Engineer: What surface does this antibody Fv cover on its target, thioredoxin from an Armatimonadota bacterium?

Analyst: Mainly parts of the helices and nearby loops, where methionines, prolines and a tyrosine lie beside charged residues. All structures and binding outcomes here come from computation, not measurement.

Engineer: The target sequence is: MAVPKNPQSRVTAVKNISSSAKSVKKTKPAAQAKLPKLVDLGAEKCMPCKMMVPVLEELRKEYKGKLEVVFIDVWKDRDAGEKYKIRAIPTQIFYDKNGKELARHEGYIPKEDIIKIFKEKGVEL

The starting heavy and light chains are: VH: QVQLVESGAEVKKPGSSVKVSCKASGGSFSKFLFSWVRQAPGQGPEWMGGIFPKSGTAKYAPKFQGRVTITADDFAGTVYMELSSLRSEDTAMYYCAKTDLGFTHLYIDVWGKGTTVTVSS VL: QSVLTQPPSVSAAPGQKVTISCSGSSSNIDYFGASWYQQLPGTAPKLLIYDDNKRPSGIPDRFSGSKSGTSATLGITGLQTGDEADYYCGTFDTSPVSQWVFGGGTKLTVL

Structure prediction before any mutation:
């Protein structure tokens, strides 16, 4: 299914990533356990992004307390495209519990393949 | 462009199994979702399931869960579908189909020519 | 058994216009939109319309599509005898599980 213009983000119109990068994170409250993290960058009207929604919901249910799952809408968070250096949506970025980037994937990806990527990178969920 | 060619037609008895292959050429095999879609005479297409060839992860429609197995061979560029416990209602045209998994649209954009499976006693 | 509902047949004379409806739900057409496939007699389906209203290269603009809520519509103008075919809508669905679904098809007769 073709989504030719969906991520044509006006991301280029807002290049003030520094404020977003400063606030976006890397830092978790010390009271919470550090978890590996999956960030899915997408948009509400992008078809493969929409197909990711049930994948993310299943991950949140099945790996509660074991995996942090974050969705970022690049149209609502205009700094995200530049901060994460993505070139397409959806993009999934895989982080270990210390915030180190482990891998990236562009496009739709099923739940089982997400779990396999974490395992291949040394993160058993 | 990508071409999909299914194996030849089959005639099977009730209770047996059939395994159909689909040779894909003309593209990056590991970047596609391959689907098996069947079409009984006079009826619409029915998605049976699909596979992500790189990982070997397969997904199945609930109606076929437990009777269908879909596999892939990256080196051969070939996808397989095995349907077990055949019944006369399984008589249909079976299509291999693909979707490009890039960052564009997800829809079924290429269909094979199809192959007939006939189940009769 | 089709998740998506289409009229079983439509007909019109050469040169005329016809529309084909596809009724779905909030978990499919409304959320994911629709695609349309043309199946000429004795052939495999071919993608005709995607993302509700877009045409792949090679599909003439007399084929059009639209969506409103849970319903999608295929429009065909300037009907030709070569348009006699079965037409199917398709979409992705999340209820009860994630899968691709199709309508039961509409047979177009050009009289």
């Amino acid at each position: 299914m073709a989504v030719p213009k969906n991520p044509q983000s006006r991301v280029t119109a807002v290049k003030n990533i520094s404020s977003s990068a400063k606030s976006v994170k890397k830092t978790k409250p010390a009271a919470q356990a550090k978890l590996p993290k999956l960030v899915d960058l997408g948009a509400e009207k992008c078809m493969p992004c929409k197909m990711m929604v049930p994948v993310l919901e299943e991950l949140r249910k099945e790996y509660k307390g074991k995996l942090e799952v974050v969705f970022i809408d690049v149209w609502k968070d205009r700094d995200a495209g530049e901060k994460y250096k993505i070139r397409a949506i959806p993009t999934q970025i895989f982080y270990d519990k210390n915030g180190k980037e482990l891998a990236r994937h562009e496009g739709y990806i099923p739940k089982e393949d997400i779990i396999k990527i974490f395992k291949e990178k040394g993160v058993e969920l | 462009q990508v071409q999909l060619v299914e194996s030849g037609a089959e005639v099977k008895k009730p209770g047996s199994s059939v395994k159909v292959s689909c040779k894909a050429s003309g593209g990056s095999f590991s970047k596609f979702l391959f689907s098996w879609v069947r079409q009984a005479p006079g009826q619409g297409p029915e998605w049976m399931g699909g596979i992500f060839p790189k990982s070997g992860t397969a997904k199945y429609a609930p109606k076929f869960q437990g009777r269908v197995t879909i596999t892939a061979d990256d080196f051969a560029g070939t996808v397989y579908m095995e349907l077990s416990s055949l019944r006369s209602e399984d008589t249909a045209m079976y299509y291999c189909a693909k979707t490009d998994l890039g960052f564009t649209h997800l829809y079924i954009d290429v269909w094979g020519k199809g192959t007939t499976v006939t189940v009769s006693s | 058994q089709s998740v998506l509902t289409q009229p079983p047949s439509v007909s019109a004379a050469p040169g005329q216009k016809v529309t084909i409806s596809c009724s779905g739900s909030s978990s499919n057409i409304d959320y994911f939109g629709a695609s349309w496939y043309q199946q000429l007699p004795g052939t495999a389906p071919k993608l005709l319309i995607y993302d509700d209203n877009k045409r792949p290269s090679g599909i003439p603009d007399r084929f059009s599509g639209s969506k409103s809520g849970t319903s999608a519509t295929l429009g065909i103008t300037g009907l030709q005898t070569g348009d006699e075919a079965d037409y199917y809508c398709g979409t992705f669905d999340t209820s009860p599980v994630s899968q691709w679904v199709f309508g039961g098809g509409t047979k177009l007769t050009v009289l």

With each chain numbered sequentially, where are the initial contacts?

Analyst: Heavy-chain L106 and light-chain F32, F92 and W100 gather around target M51. Heavy-chain F52 rests against target Y108 and P110, while heavy-chain S55, T57 and K59 make polar contacts with the target's E112, D113 and K116.

Engineer: What does heavy-chain H105Y + light-chain Y31R do?

Analyst: The pair is predicted to improve binding and becomes the baseline. In CDR-H3, H105 lies against target A2 and P4, whereas Y105 has no stable partner. In CDR-L1, R31 keeps the backbone hydrogen bond to target K50 but gives up the tyrosine's packing there. The pose shifts, and heavy-chain F103 leaves target A88. These losses don't explain the gain, and neither replacement can be credited alone.

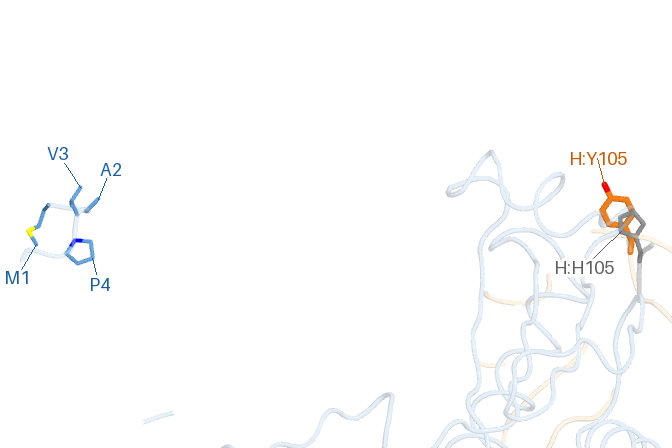
Heavy-chain H105Y near target M1, A2, V3 and P4, with the old side chain gray, the new one orange and target residues blue. Dashes in these pictures mark polar contacts in a single prediction; the text counts only contacts that most of the models share.

Engineer: How about light-chain F92Y, in CDR-L3?

Analyst: It is predicted to impair binding severely. Both rings contact target M51, but the pose moves. The added hydroxyl may be hard to accommodate beside the methionine in this arrangement.

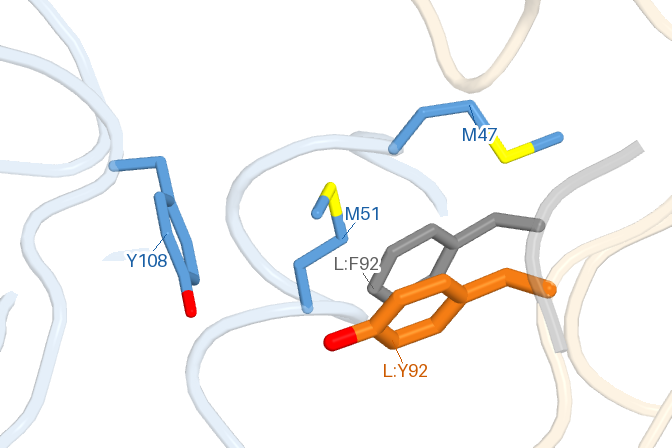
Light-chain F92Y with target M47, M51 and Y108.

Engineer: And heavy-chain T104I, in CDR-H3?

Analyst: Predicted binding suffers badly. T104 only grazes target M47 and P48, and with isoleucine the complex cannot be placed reliably. Swapping a hydroxyl for more hydrocarbon might seem suited to those neighbors, but the loop may need a small polar residue here.

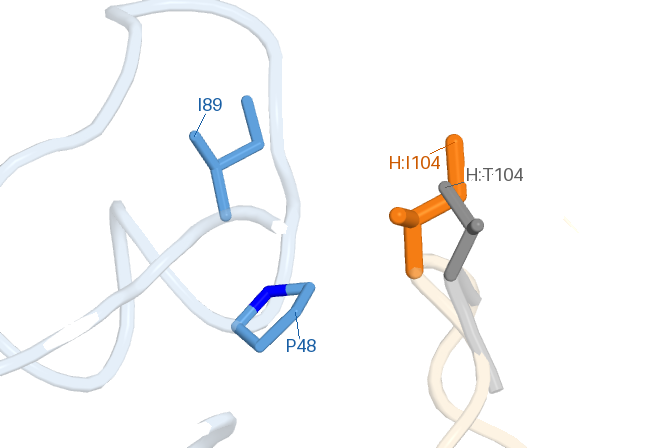
Heavy-chain T104I laid onto the earlier pose, with target P48 and I89.

Engineer: What happens with heavy-chain F32Y, in CDR-H1?

Analyst: This design is predicted to improve binding, so it is the new baseline. Neither ring touches the target consistently, leaving the gain unexplained by direct contacts. The hydroxyl could influence how neighboring loops settle.

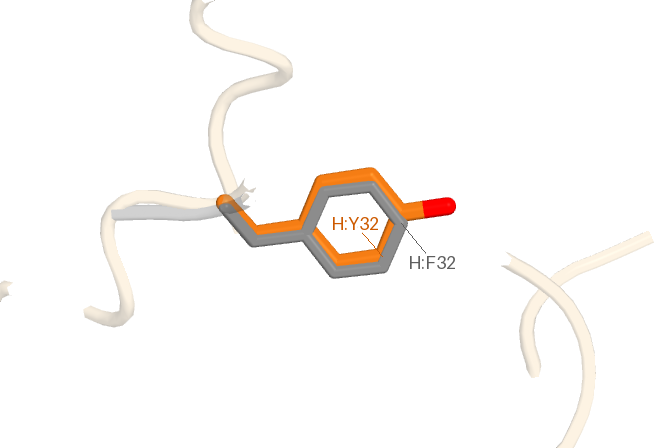
Heavy-chain F32Y, with the old binder laid onto the new pose and no target residue close enough to draw.

Engineer: Suppose light-chain F92Y goes onto that baseline.

Analyst: Again it is predicted to impair binding greatly. F92 sits against target M51, while the tyrosine design has no dependable pose. The extra hydroxyl still seems a poor fit in these surroundings.

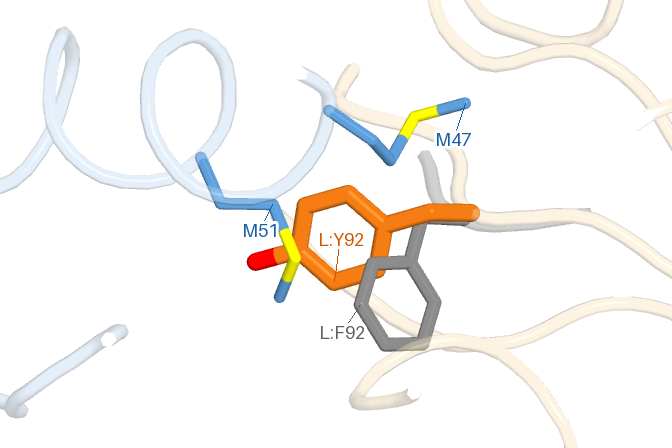
Light-chain F92Y beside target M47 and M51.

Engineer: What about heavy-chain Y107G, in CDR-H3?

Analyst: The prediction is a large loss of binding. Neither residue holds a target contact, yet the pose changes: heavy-chain L106 leaves target P48, and heavy-chain T57 loses its hydrogen bond to target K116. Glycine frees the backbone, so the tyrosine may be supporting this loop conformation.

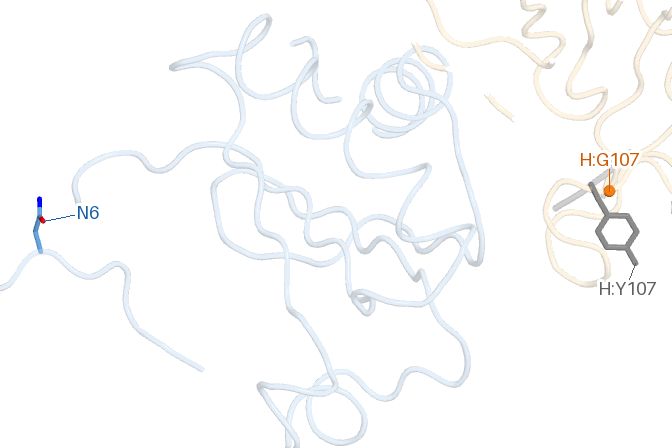
Heavy-chain Y107G near target N6.

Engineer: How does heavy-chain S28Y + T57D + G102Q fare?

Analyst: Together they are predicted to impair binding sharply, and no trustworthy pose emerges. In the baseline, S28 of CDR-H1 has no lasting contact and G102 of CDR-H3 brushes target V11. T57, in CDR-H2, nestles against target P110 and E112 and hydrogen-bonds to D113 and K116. Aspartate would put a negative charge beside those acidic residues, a plausible cause, though its effect isn't isolated.

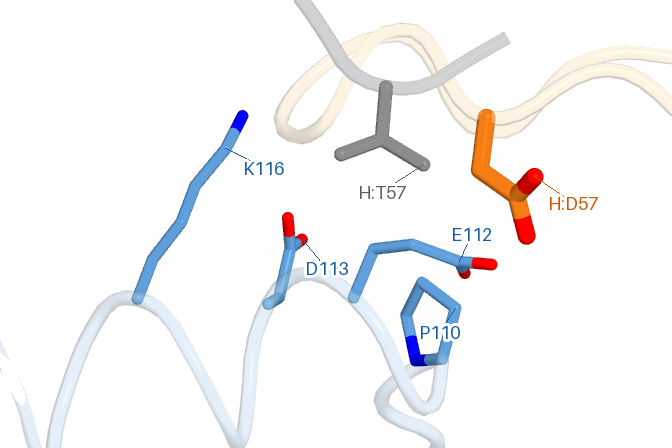
Heavy-chain T57D with target P110, E112, D113 and K116.

Engineer: And heavy-chain K31W + Y105F + L106I?

Analyst: Binding is predicted to be much weaker. Beforehand, K31 of CDR-H1 has no regular partner, Y105 skims target M47, and L106 fits against target M47, P48 and M51. Afterward, the pose is uncertain. Isoleucine branches closer to the backbone than leucine and could spoil that fit, but the bulky tryptophan or missing hydroxyl could also matter.

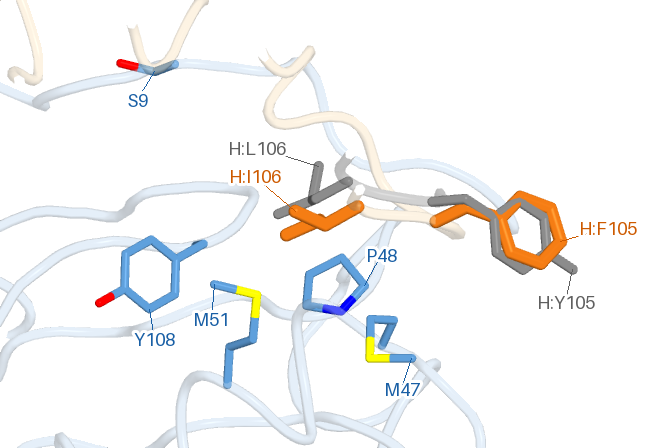
Heavy-chain L106I and Y105F with target S9, M47, P48, M51 and Y108.

Engineer: What comes of heavy-chain T104D + light-chain F92Y?

Analyst: That combination is predicted to impair binding heavily. In the current baseline, T104 hydrogen-bonds to the backbone of target R10. D104 loses that bond and makes only glancing contact with target M47 and P48. Light-chain Y92 stays on target M51, but the pose shifts and heavy-chain T57 comes off target P110.

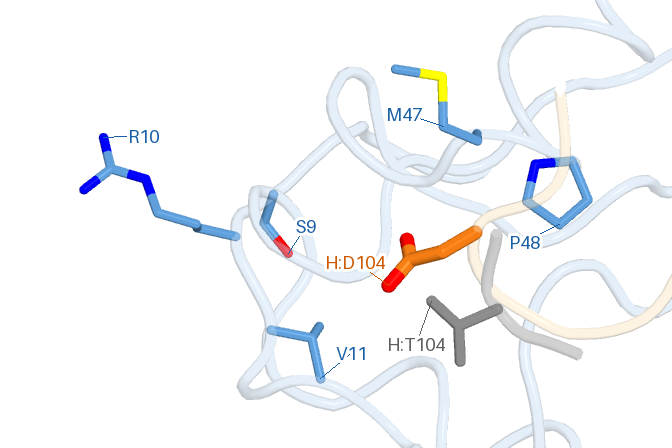
Heavy-chain T104D with target S9, R10, V11, M47 and P48.

Engineer: What if heavy-chain T104D is made alone?

Analyst: By itself it is also predicted to impair binding steeply. The bond to target R10 disappears, and aspartate just skirts target C46, M47 and P48. Once more the pose moves and heavy-chain T57 loses target P110. Since isoleucine also fares poorly, threonine's small size and uncharged hydroxyl may both count.

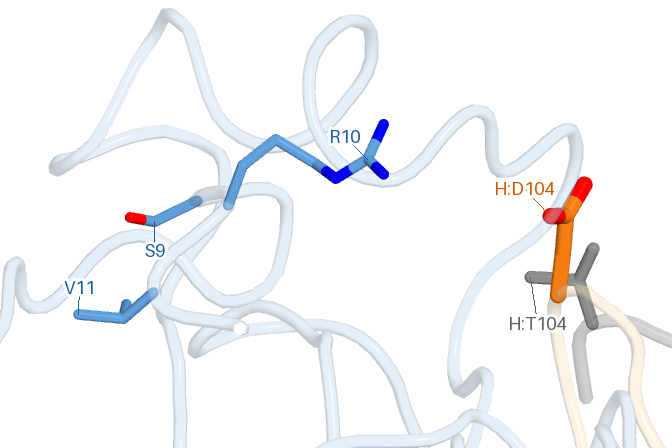
Heavy-chain T104D near target S9, R10 and V11.

Engineer: How about heavy-chain G102I?

Analyst: A major drop in binding is predicted. Glycine has only marginal contact with target V11, and isoleucine leaves no reliable pose. The loop may need glycine's flexibility or lack of bulk, which would also fit the result for the design containing G102Q.

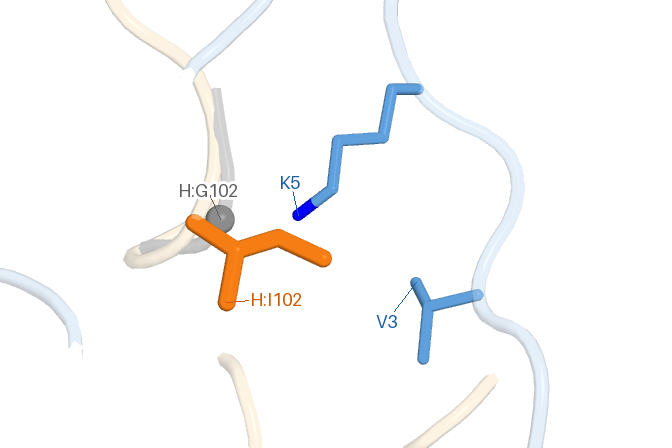
Heavy-chain G102I laid onto the earlier pose, with target V3 and K5.

Engineer: What does heavy-chain T57L + heavy-chain F103V + light-chain F92M give?

Analyst: It is predicted to impair binding drastically, with the pose unresolved. Leucine cannot make T57's side-chain hydrogen bonds in the target's D113 and K116 region. Valine removes the ring lying against target N6, and methionine replaces the ring on target M51. Any of these could contribute.

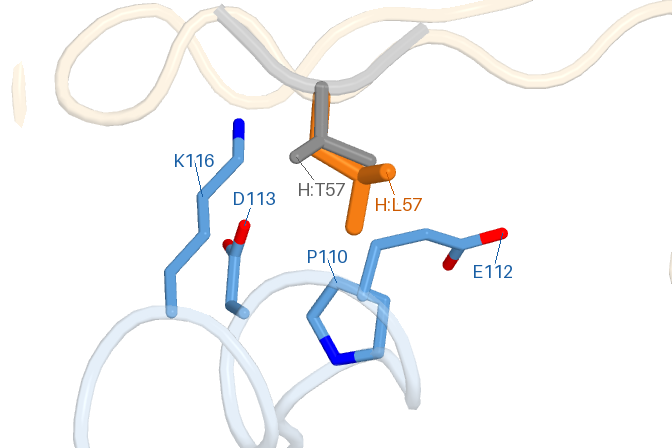
Heavy-chain T57L laid onto the earlier pose, with target P110, E112, D113 and K116.

Engineer: And heavy-chain F52L + L106I?

Analyst: Predicted binding falls a long way, and the model finds no convincing pose. F52, in CDR-H2, offers target Y108 and P110 a flat aromatic face that leucine lacks. L106I reshapes the side chain meeting target M47, P48 and M51. Both designs containing it fare poorly, but neither tests it alone.

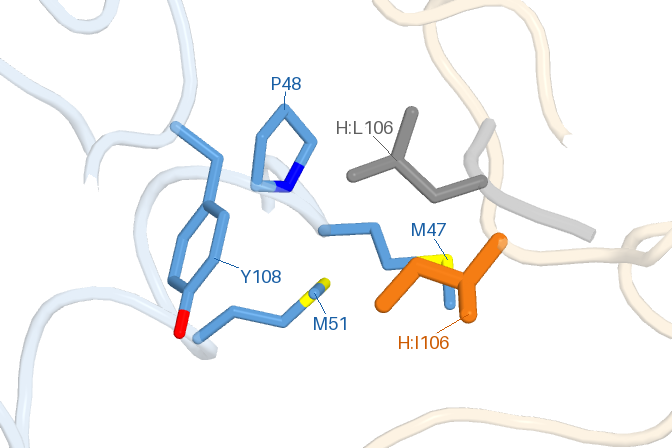
Heavy-chain L106I laid onto the earlier pose, with target M47, P48, M51 and Y108.

Engineer: What about heavy-chain K31S + heavy-chain Y107G + light-chain F92Y?

Analyst: These together are predicted to improve binding, and all three enter the baseline. Heavy-chain positions 31 and 107 have no persistent target contact before or after. Light-chain Y92 now reaches target M47 as well as M51. The pose shifts, and heavy-chain L106 leaves target P48 and M51. Heavy-chain L101 settles against target M51 and Y108, forming a backbone-to-backbone hydrogen bond with Y108.

Y107G and F92Y are each strongly unfavorable alone, so context matters. Perhaps glycine lets CDR-H3 rearrange in a way that accommodates the tyrosine. K31S is never tested separately, so its share is unknown.

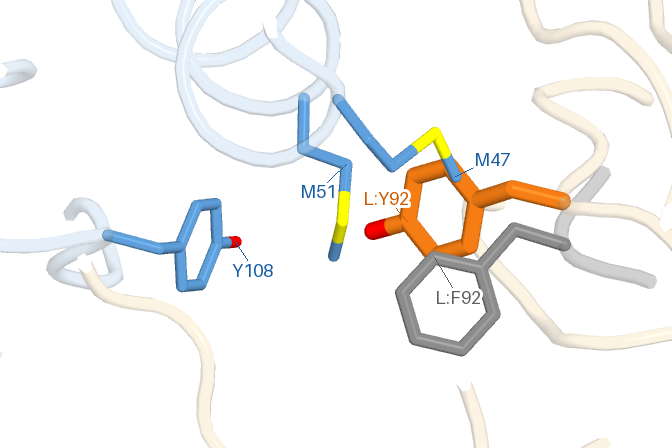
Light-chain F92Y with target M47, M51 and Y108.

Engineer: Which design is best overall?

Analyst: That last one, carrying heavy-chain K31S + F32Y + H105Y + Y107G and light-chain Y31R + F92Y. It is predicted to bind far better than the start, with a confidently modelled interface. Its sequences are: VH: QVQLVESGAEVKKPGSSVKVSCKASGGSFSSYLFSWVRQAPGQGPEWMGGIFPKSGTAKYAPKFQGRVTITADDFAGTVYMELSSLRSEDTAMYYCAKTDLGFTYLGIDVWGKGTTVTVSS VL: QSVLTQPPSVSAAPGQKVTISCSGSSSNIDRFGASWYQQLPGTAPKLLIYDDNKRPSGIPDRFSGSKSGTSATLGITGLQTGDEADYYCGTYDTSPVSQWVFGGGTKLTVL

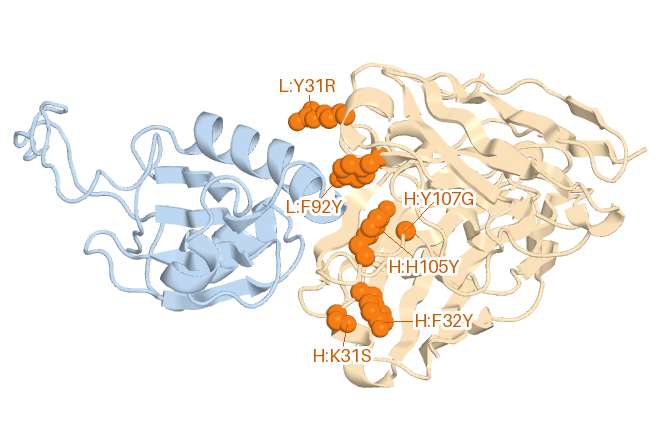
The final complex, with the target pale blue, the binder pale orange and side chains that differ from the start as orange spheres.

Engineer: So what does this target want from a binder?

Analyst: The predictions favor aromatic and hydrophobic cover over target M47, P48 and M51, supplied by light-chain F32, Y92 and W100 and heavy-chain L101 and Y105. L101 also pairs with the backbone of target Y108, while heavy-chain F52 lays a ring against Y108 and P110. Heavy-chain F103 on target A88 and light-chain T94 on target P54 extend the coverage.

At the charged edges, they favor small hydroxyl residues and opposite charges. Heavy-chain S55 and T57 hydrogen-bond to target D113, with T57 also reaching K116. Heavy-chain K59 forms a salt bridge with target E112, and light-chain R31 with target E57.

They disfavor bulk at heavy-chain G102, and isoleucine or aspartate at heavy-chain T104. Replacing heavy-chain F52, T57 or L106 looks risky, although that evidence comes only from combinations. Heavy-chain G107 and light-chain Y92 are favored only together, alongside heavy-chain S31, so avoid introducing either alone.